A binder for Cmr5, the CRISPR type III-B/RAMP module-associated protein from Electrothrix, had to cover a chemically mixed site, where a loop bearing aromatic side chains leads into helices that set small hydrophobic residues beside acidic and basic ones. The problem was to bury the nonpolar surface while accommodating those charges.

Target sequence: MVEFSYQEPVYLALGQKMYEHFLTNKEKGNAVSILSDAMTVLRQLGTAGLNLWIDAKNTERGFIRDTLDKQKEATDRLGLGSRLTLPEAQDIDTAWSNLENLMRVLLYAKYYANTREKQE

Starting binder, a 93-residue minibinder: SNYEFNFTAELALIVLDFAENDDKDLVDAFFQFQKDAEEEGLEKALKKFVKAVKKLVKKDPKYKKVLKKLKKLVEKYEDEDDMFKKVLKVFDD

Predicted starting complex, target first:
């Protein structure tokens, strides 16, 4: 029947928007490296750690959070929240699902960035 | 063979580009399409989505741009599967 979850193309679309927002940065670091690091921080420290990590270099890293904030209705339906804050009143299963959804978006953004940028 | 994934990603981009910030109605219609596609298949879900967008256009002409982009997207994919040709007929109803 369906070979994939129809949420996966939405993660890709958000990831593409995230890379497109990165391209508007005044100083464009390496998107693949930034997104890889964001995924590591998210995995190790959760959304709170990711938010702090973004704030520490917001001019370079802010495209991640800003993209999701510009897509508030979609990110709310995916449980991501406008500032990557997981709702505090939610149960553990919902918190895990929200974190996994964000990880998928970052993964697709990284893959999309990789296809668009020549790698050293 | 992955045209369904690619089509749905492009559709999501049209919705996200239009719905930036605040368009709950279009986002709700799109997530209903997503649910319908998983349950009923892409052809039926897409026909329903086209009809939903046409209803939004009646409410507010700003959605005409979404309907136009949606039609162009379906036309782009019409050689991938004949179901897209069937969906194109819904635009004219």
């Amino acid at each position: 029947m369906v070979e994939f979850s129809y949420q996966e193309p939405v993660y890709l679309a958000l990831g593409q928007k995230m890379y497109e927002h990165f391209l508007t940065n005044k100083e464009k670091g390496n998107a693949v490296s930034i997104l890889s690091d964001a995924m590591t921080v998210l995995r190790q420290l959760g959304t709170a750690g990711l938010n702090l990590w973004i704030d520490a270099k917001n001019t370079e890293r802010g495209f991640i959070r800003d993209t999701l904030d510009k897509q508030k209705e979609a990110t709310d339906r995916l449980g991501l929240g406008s500032r990557l804050t997981l709702p505090e009143a939610q149960d553990i299963d919902t918190a895990w699902s929200n974190l996994e959804n964000l990880m998928r978006v970052l993964l697709y953004a990284k893959y999309y960035a990789n296809t668009r940028e020549k790698q050293e | 063979s992955n045209y369904e994934f690619n089509f749905t990603a492009e559709l999501a981009l049209i919705v996200l580009d239009f719905a930036e910030n605040d368009d709950k109605d279009l986002v709700d219609a799109f997530f209903q399409f997503q649910k319908d596609a998983e349950e009923e298949g892409l052809e039926k879900a897409l026909k329903k989505f086209v009809k939903a967008v046409k209803k939004l256009v009646k409410k507010d002409p700003k959605y005409k741009k979404v309907l136009k982009k949606l039609k162009k997207l379906v036309e782009k994919y019409e050689d991938e599967d004949d179901m897209f040709k069937k969906v194109l007929k819904v635009f004219d109803d």

All structures and outcomes here were predicted by a model, and none was checked by experiment. Each candidate carried one or more mutations in the binder and was compared with the template, the best design up to that point.

The first candidate was L13R, in helix 1, where the leucine lay against the target's Ala13, Gln16 and Lys17. As I read the prediction, it was a gain for binding. The arginine kept contact with Ala13 and Lys17, hydrogen-bonded to Gln16 and formed a salt bridge with the target's Glu20. Those polar interactions probably outweighed the positive charge of Lys17 nearby. L13R entered the template.

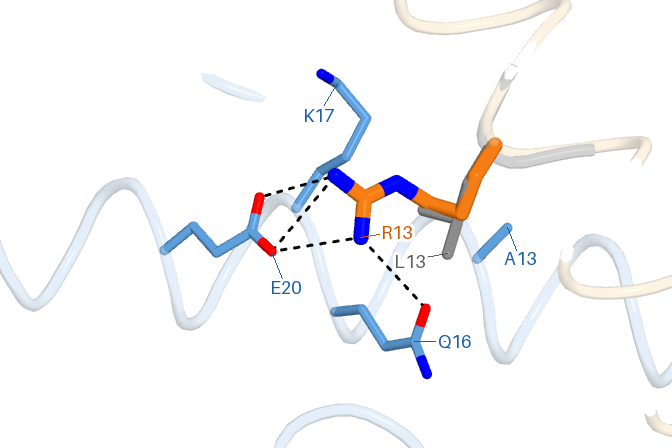
L13R with the target's Ala13, Gln16, Lys17 and Glu20; close-ups show old side chains in gray, new ones in orange and target residues in blue. The close-ups each come from a single predicted structure, whose polar contacts are dashed; some don't hold up in repeat predictions, and the text doesn't count them.

T8Y/L16V/V27L spanned helices 1 and 2. Thr8 had touched the target's Tyr6 and Pro9, and Val27 its Glu73. Leu16 had sat among the target's Ala13, Leu14, Lys17 and Gln71, hydrogen-bonding to the last through the backbone. Benchmarked against the template, this candidate ranked far lower for predicted binding. The model could not place it reliably, so no single mutation could be blamed.

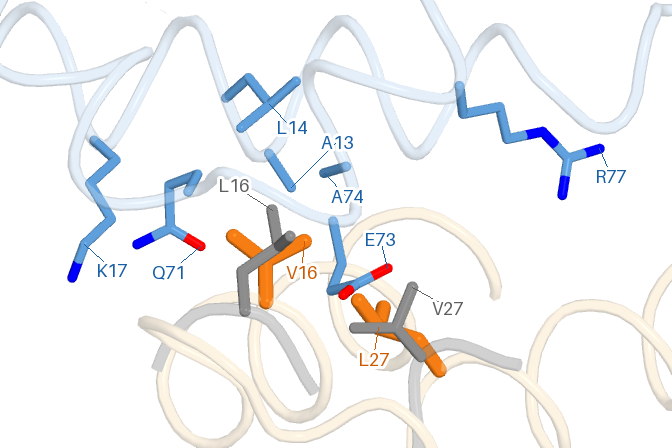
L16V and V27L with the target's Ala13, Leu14, Lys17, Gln71, Glu73, Ala74 and Arg77.

N2S altered the start of helix 1, where the asparagine only grazed the target's Phe4. With it installed, the design was predicted to be an equivalent binder. The serine brushed the target's Glu3 instead, suggesting a peripheral position, and the template kept Asn2.

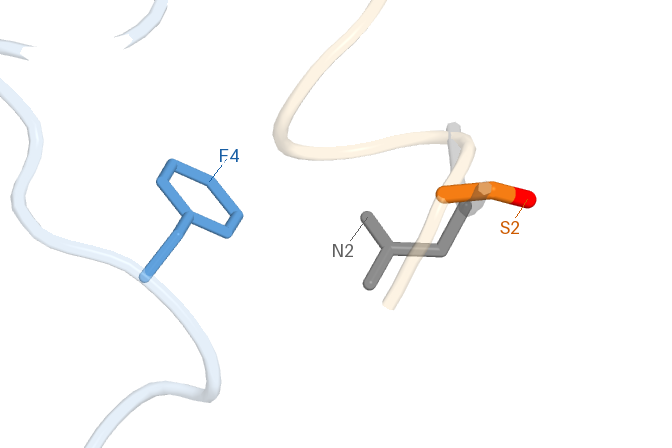
N2S beside the target's Phe4.

E20Y/F31L/E38K replaced the binder's loop residue Glu20, salt-bridged to the target's Lys17, and two residues of helix 2. Phe31 had rested on the target's Ala74, Arg77 and Leu78, while Glu38 lay against its Tyr6 and hydrogen-bonded to that residue's backbone. The model expected binding to fall steeply. Tyr20 moved to the target's Lys70, Leu31 reached only Arg77, and Lys38 scarcely met Tyr6. The binder's Val27 picked up Ala74, but helix 1 let go of the target's Phe4. Any of these losses could have contributed.

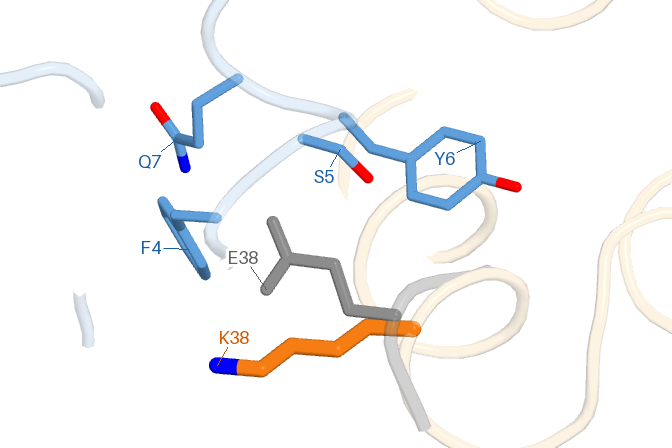
E38K with the target's Phe4, Ser5, Tyr6 and Gln7.

F5Y added a hydroxyl to a helix 1 ring that lay among the target's Phe4, Glu8, Pro9 and Leu12. To my eye, the prediction was a loss for binding. The tyrosine had the same neighbors, so the contacts did not explain it, though partly burying a hydroxyl may have been costly.

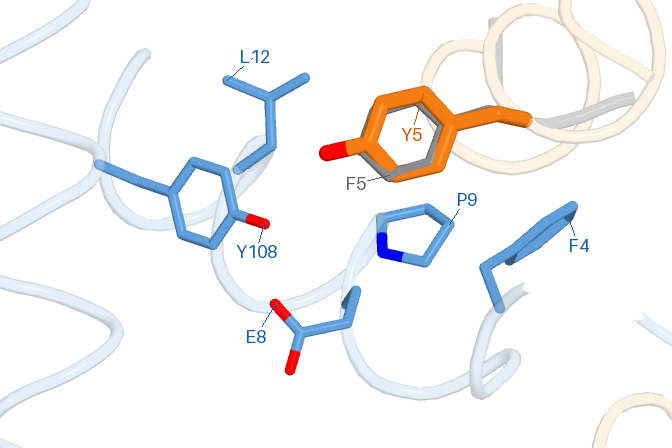
F5Y with the target's Phe4, Glu8, Pro9, Leu12 and Tyr108.

F30M changed a helix 2 residue that covered the target's Val10. Set beside the template, it ranked about equally for predicted binding. Methionine covered Val10 too, so a hydrophobic side chain seemed sufficient without a ring. Phe30 stayed.

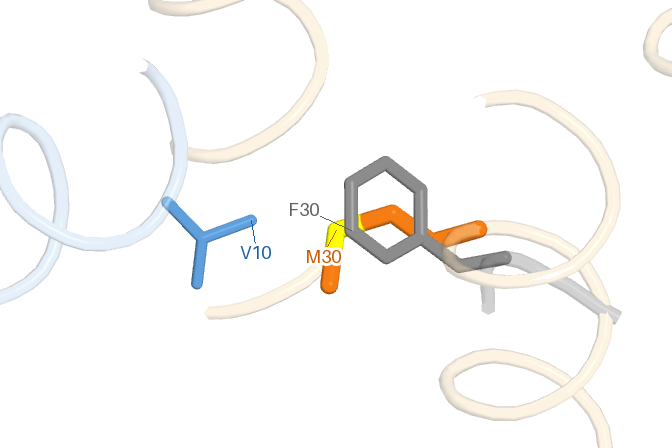
F30M against the target's Val10.

E20D/Q34Y/E38A changed the binder's Glu20, paired with the target's Lys17, along with Gln34 and Glu38, which both touched the target's Tyr6 and hydrogen-bonded to its backbone. So mutated, the design was predicted to be a much inferior binder. Tyr34 kept touching Tyr6 and hydrogen-bonded to the target's Gln7, but the shorter Asp20 lost the salt bridge and Ala38 hardly reached Tyr6. The binder's Glu4 also left the target's Phe4. Giving up the bonds to Lys17 and the Tyr6 backbone together was a plausible cause.

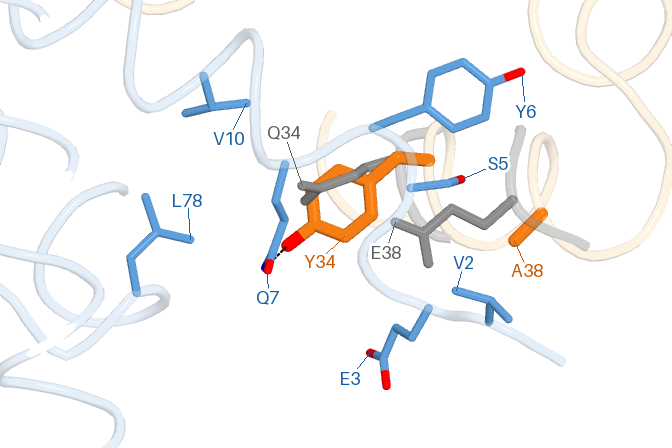
Q34Y and E38A with target residues including Ser5, Tyr6, Gln7 and Val10.

D22K reversed a charge in the binder's loop, at a residue in glancing contact with the target's Glu73. The model expected binding to hold. The lysine formed no salt bridge and remained at the margin, which probably explained the indifference. A new contact between the binder's Phe5 and the target's Tyr108 brought no evident benefit, and the template was unchanged.

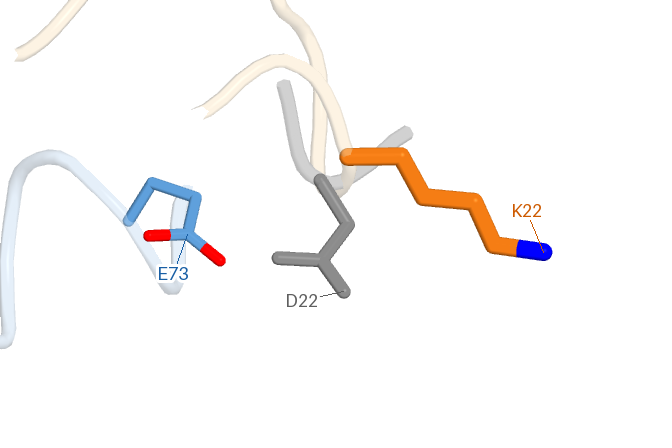
D22K near the target's Glu73.

E38Y on its own replaced the glutamate that leaned on the target's Tyr6 and bonded to its backbone. I read the modelled result as a loss for binding. The tyrosine only skimmed the target's Glu3, and helix 1 lost contacts with Phe4 and Tyr6, although the binder's Asn21 gained a backbone hydrogen bond with the target's Lys70. A carboxylate is a good acceptor for a backbone amide, and removing it apparently loosened this end of the interface.

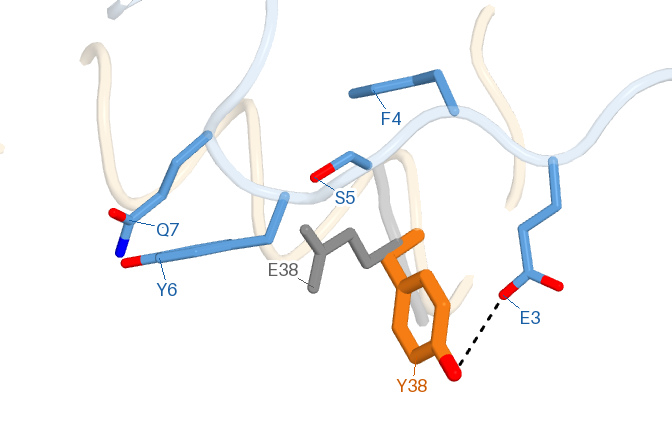
E38Y with the target's Glu3, Phe4, Ser5, Tyr6 and Gln7.

F31W enlarged the ring resting on the target's Ala74, Arg77 and Leu78. Measured against the template's prediction, it ranked higher for binding. Tryptophan kept the same partners, and its broader face probably covered them more fully, even though the binder's Gln34 lost its hydrogen bond to the target's Tyr6. F31W was carried forward.

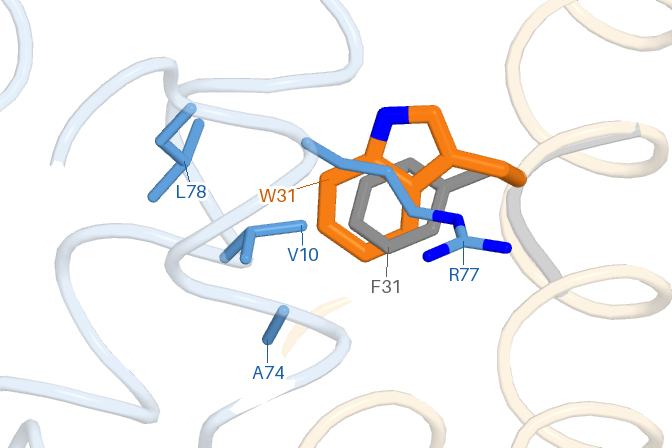
F31W with the target's Val10, Ala74, Arg77 and Leu78.

In E4L/L16V/Q34P, the outgoing Glu4 had touched the target's Phe4, Gln34 its Tyr6, and Leu16 its Ala13, Leu14, Lys17 and Gln71. With these installed, the design was predicted to be a far poorer binder. Leu4 still met Phe4, Pro34 touched Tyr6 and Gln7, and the binder's Leu42 reached Tyr6. Val16 kept Lys17 and the backbone bond to Gln71 but lost Ala13 and Leu14. The smaller side chain may have left a gap, and proline may have distorted helix 2; the two effects could not be separated.

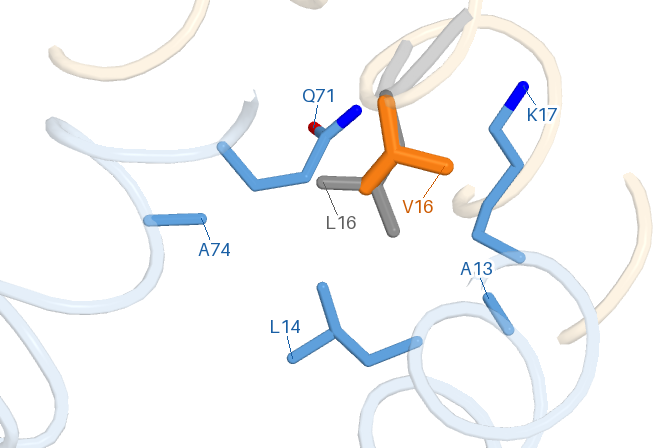
L16V with the target's Ala13, Leu14, Lys17, Gln71 and Ala74.

E4I/K35E/E38D changed Glu4, beside the target's Phe4; Lys35, which had no lasting target contact; and Glu38, bonded to the backbone of the target's Tyr6. The model expected binding to rise. Ile4 lay against the target's Val2, Phe4 and Tyr6, Asp38 preserved the hydrogen bond, and Glu35 stayed clear of the target. Leu42, in the binder's helix 3, also settled against Tyr6. A fuller hydrophobic cluster around the target's loop was a likely reason, though no mutation was isolated. All three joined the template.

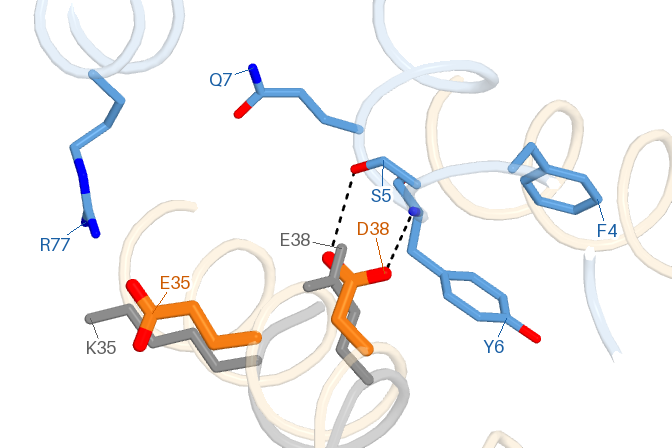
E38D and K35E with the target's Phe4, Ser5, Tyr6, Gln7 and Arg77.

L42H replaced that helix 3 leucine next to the target's Tyr6. As I saw it, the model indicated a loss for binding. Histidine made no persistent contact, and the binder's Ile4 came away from the target's Val2, Phe4 and Tyr6. The leucine therefore seemed to support the whole cluster in a way the more polar ring could not.

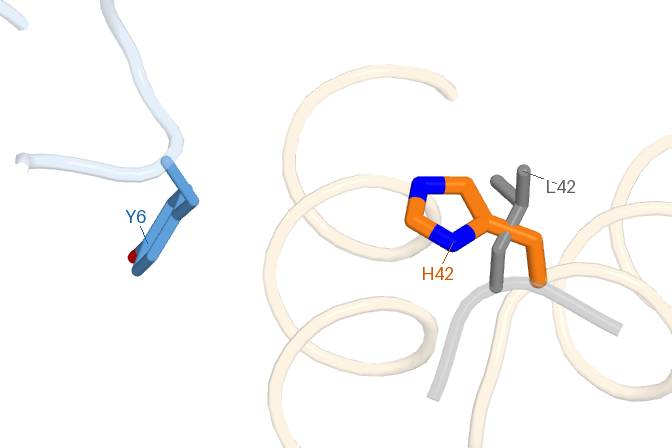
L42H near the target's Tyr6.

V27M lengthened a helix 2 side chain that touched the target's Glu73. Compared with the template, it ranked about level for predicted binding. Methionine reached the target's Ala74 and Arg77 as well, but the cost of ordering a flexible chain may have offset this. Val27 remained.

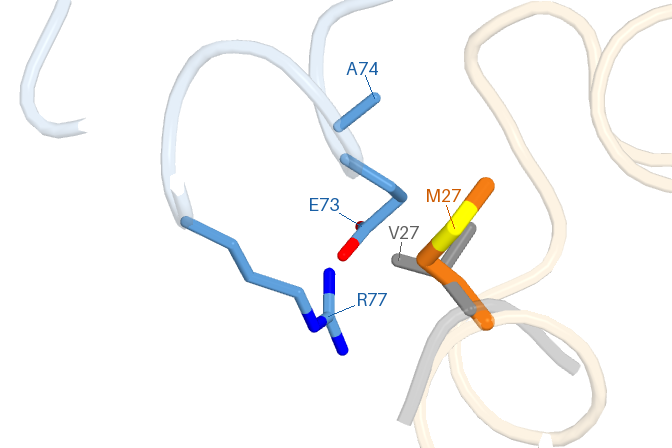
V27M with the target's Glu73, Ala74 and Arg77.

D28Q neutralized the helix 2 aspartate that formed a salt bridge with the target's Arg77. With it in place, the design was predicted to be a markedly inferior binder. Glutamine still hydrogen-bonded to Arg77, yet farther away the binder's Asp38 lost the target's Tyr6 and Ile4 lost its Val2. The charge pair probably helped to position the whole binder, and a neutral hydrogen bond appeared to be no substitute.

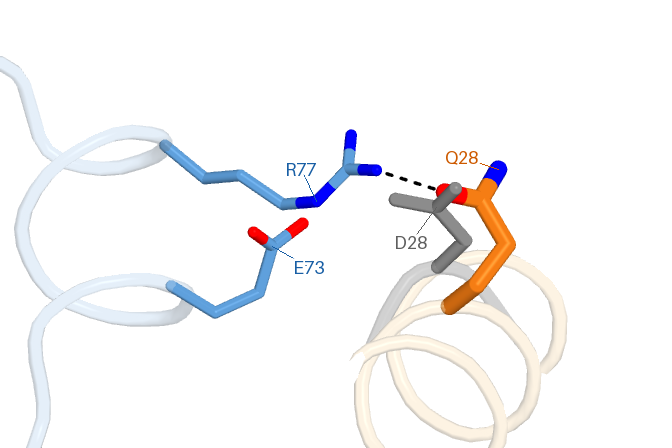
D28Q with the target's Glu73 and Arg77.

A12K/L16F/A37V enlarged Ala12, which faced the target's Val10; Leu16, set among its Ala13, Leu14, Lys17 and Gln71; and Ala37, next to its Tyr6. The model expected binding to drop sharply. No dependable binding arrangement emerged. Crowding at closely fitted positions was plausible, but could not be assigned to one mutation.

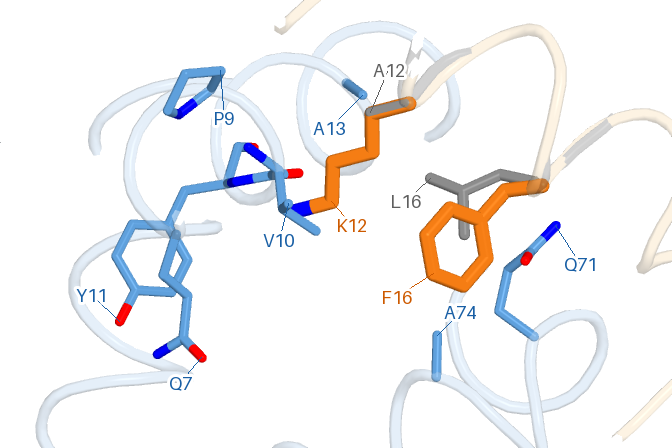
L16F and A12K laid onto the template's pose, with target residues including Val10, Ala13, Gln71 and Ala74.

W31F/Q34L/D38E changed Trp31, on the target's Ala74, Arg77 and Leu78, together with Gln34 and Asp38, both against its Tyr6 and the latter bonded to its backbone. On my reading, it was a non-event for predicted binding. Phe31 kept the same partners, Leu34 added the target's Val10, and Glu38 hydrogen-bonded to its Ser5 as well as Tyr6, while the binder's Leu42 lost Tyr6. Gains at positions 34 and 38 may have balanced the smaller ring. The template stood.

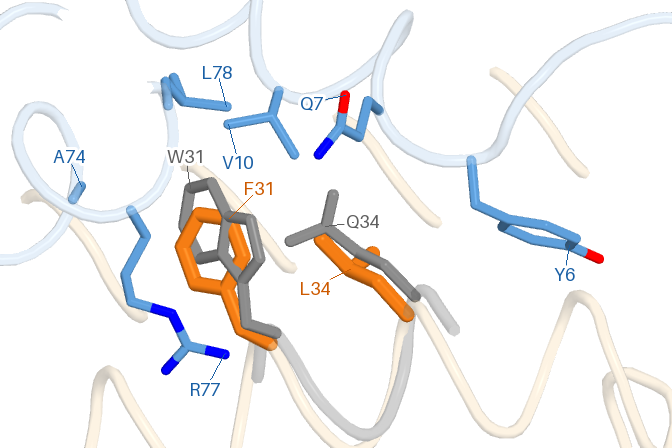
W31F and Q34L with the target's Tyr6, Gln7, Val10, Ala74, Arg77 and Leu78.

The best design overall carried E4I/L13R/F31W/K35E/E38D. It ranked far above the start for predicted binding, and its interface was modelled with confidence.

Final binder: SNYIFNFTAELARIVLDFAENDDKDLVDAFWQFQEDADEEGLEKALKKFVKAVKKLVKKDPKYKKVLKKLKKLVEKYEDEDDMFKKVLKVFDD

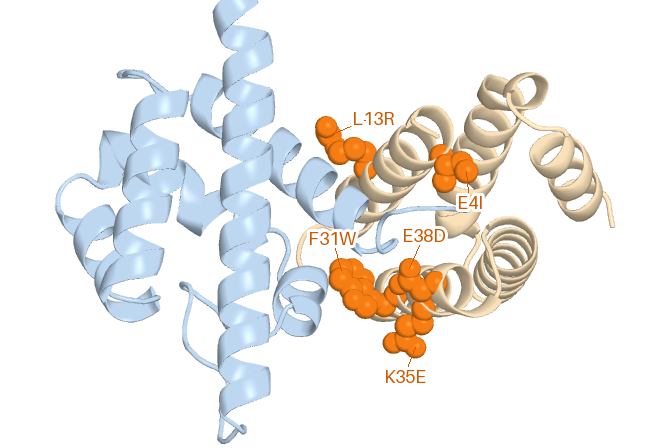
The final complex, with the target in pale blue, the binder in pale orange and side chains that differ from the start as orange spheres.

The predictions favored a binder that matched this target patch by patch. Along the target's helices, they preferred arginine at binder position 13, reaching Gln16 and Glu20, a negative charge at 28 opposite Arg77, and a large aromatic at 31, preferably tryptophan, over Ala74, Arg77 and Leu78. Around the target's Phe4 and Tyr6, they favored phenylalanine at 5, leucine at 42 and either aspartate or glutamate at 38 to bond with the backbone. Isoleucine at 4 suited that cluster, although it was tried only alongside other mutations.

Binder positions 2, 22, 27 and 30 tolerated the substitutions tried. The predictions argued against neutralizing Asp28, removing the acid at 38, or putting more polar side chains at 5 and 42. Every candidate that replaced the binder's Leu16 or Glu20 was expected to bind far worse, but always with other mutations present, so keeping those two was a precaution rather than an established requirement.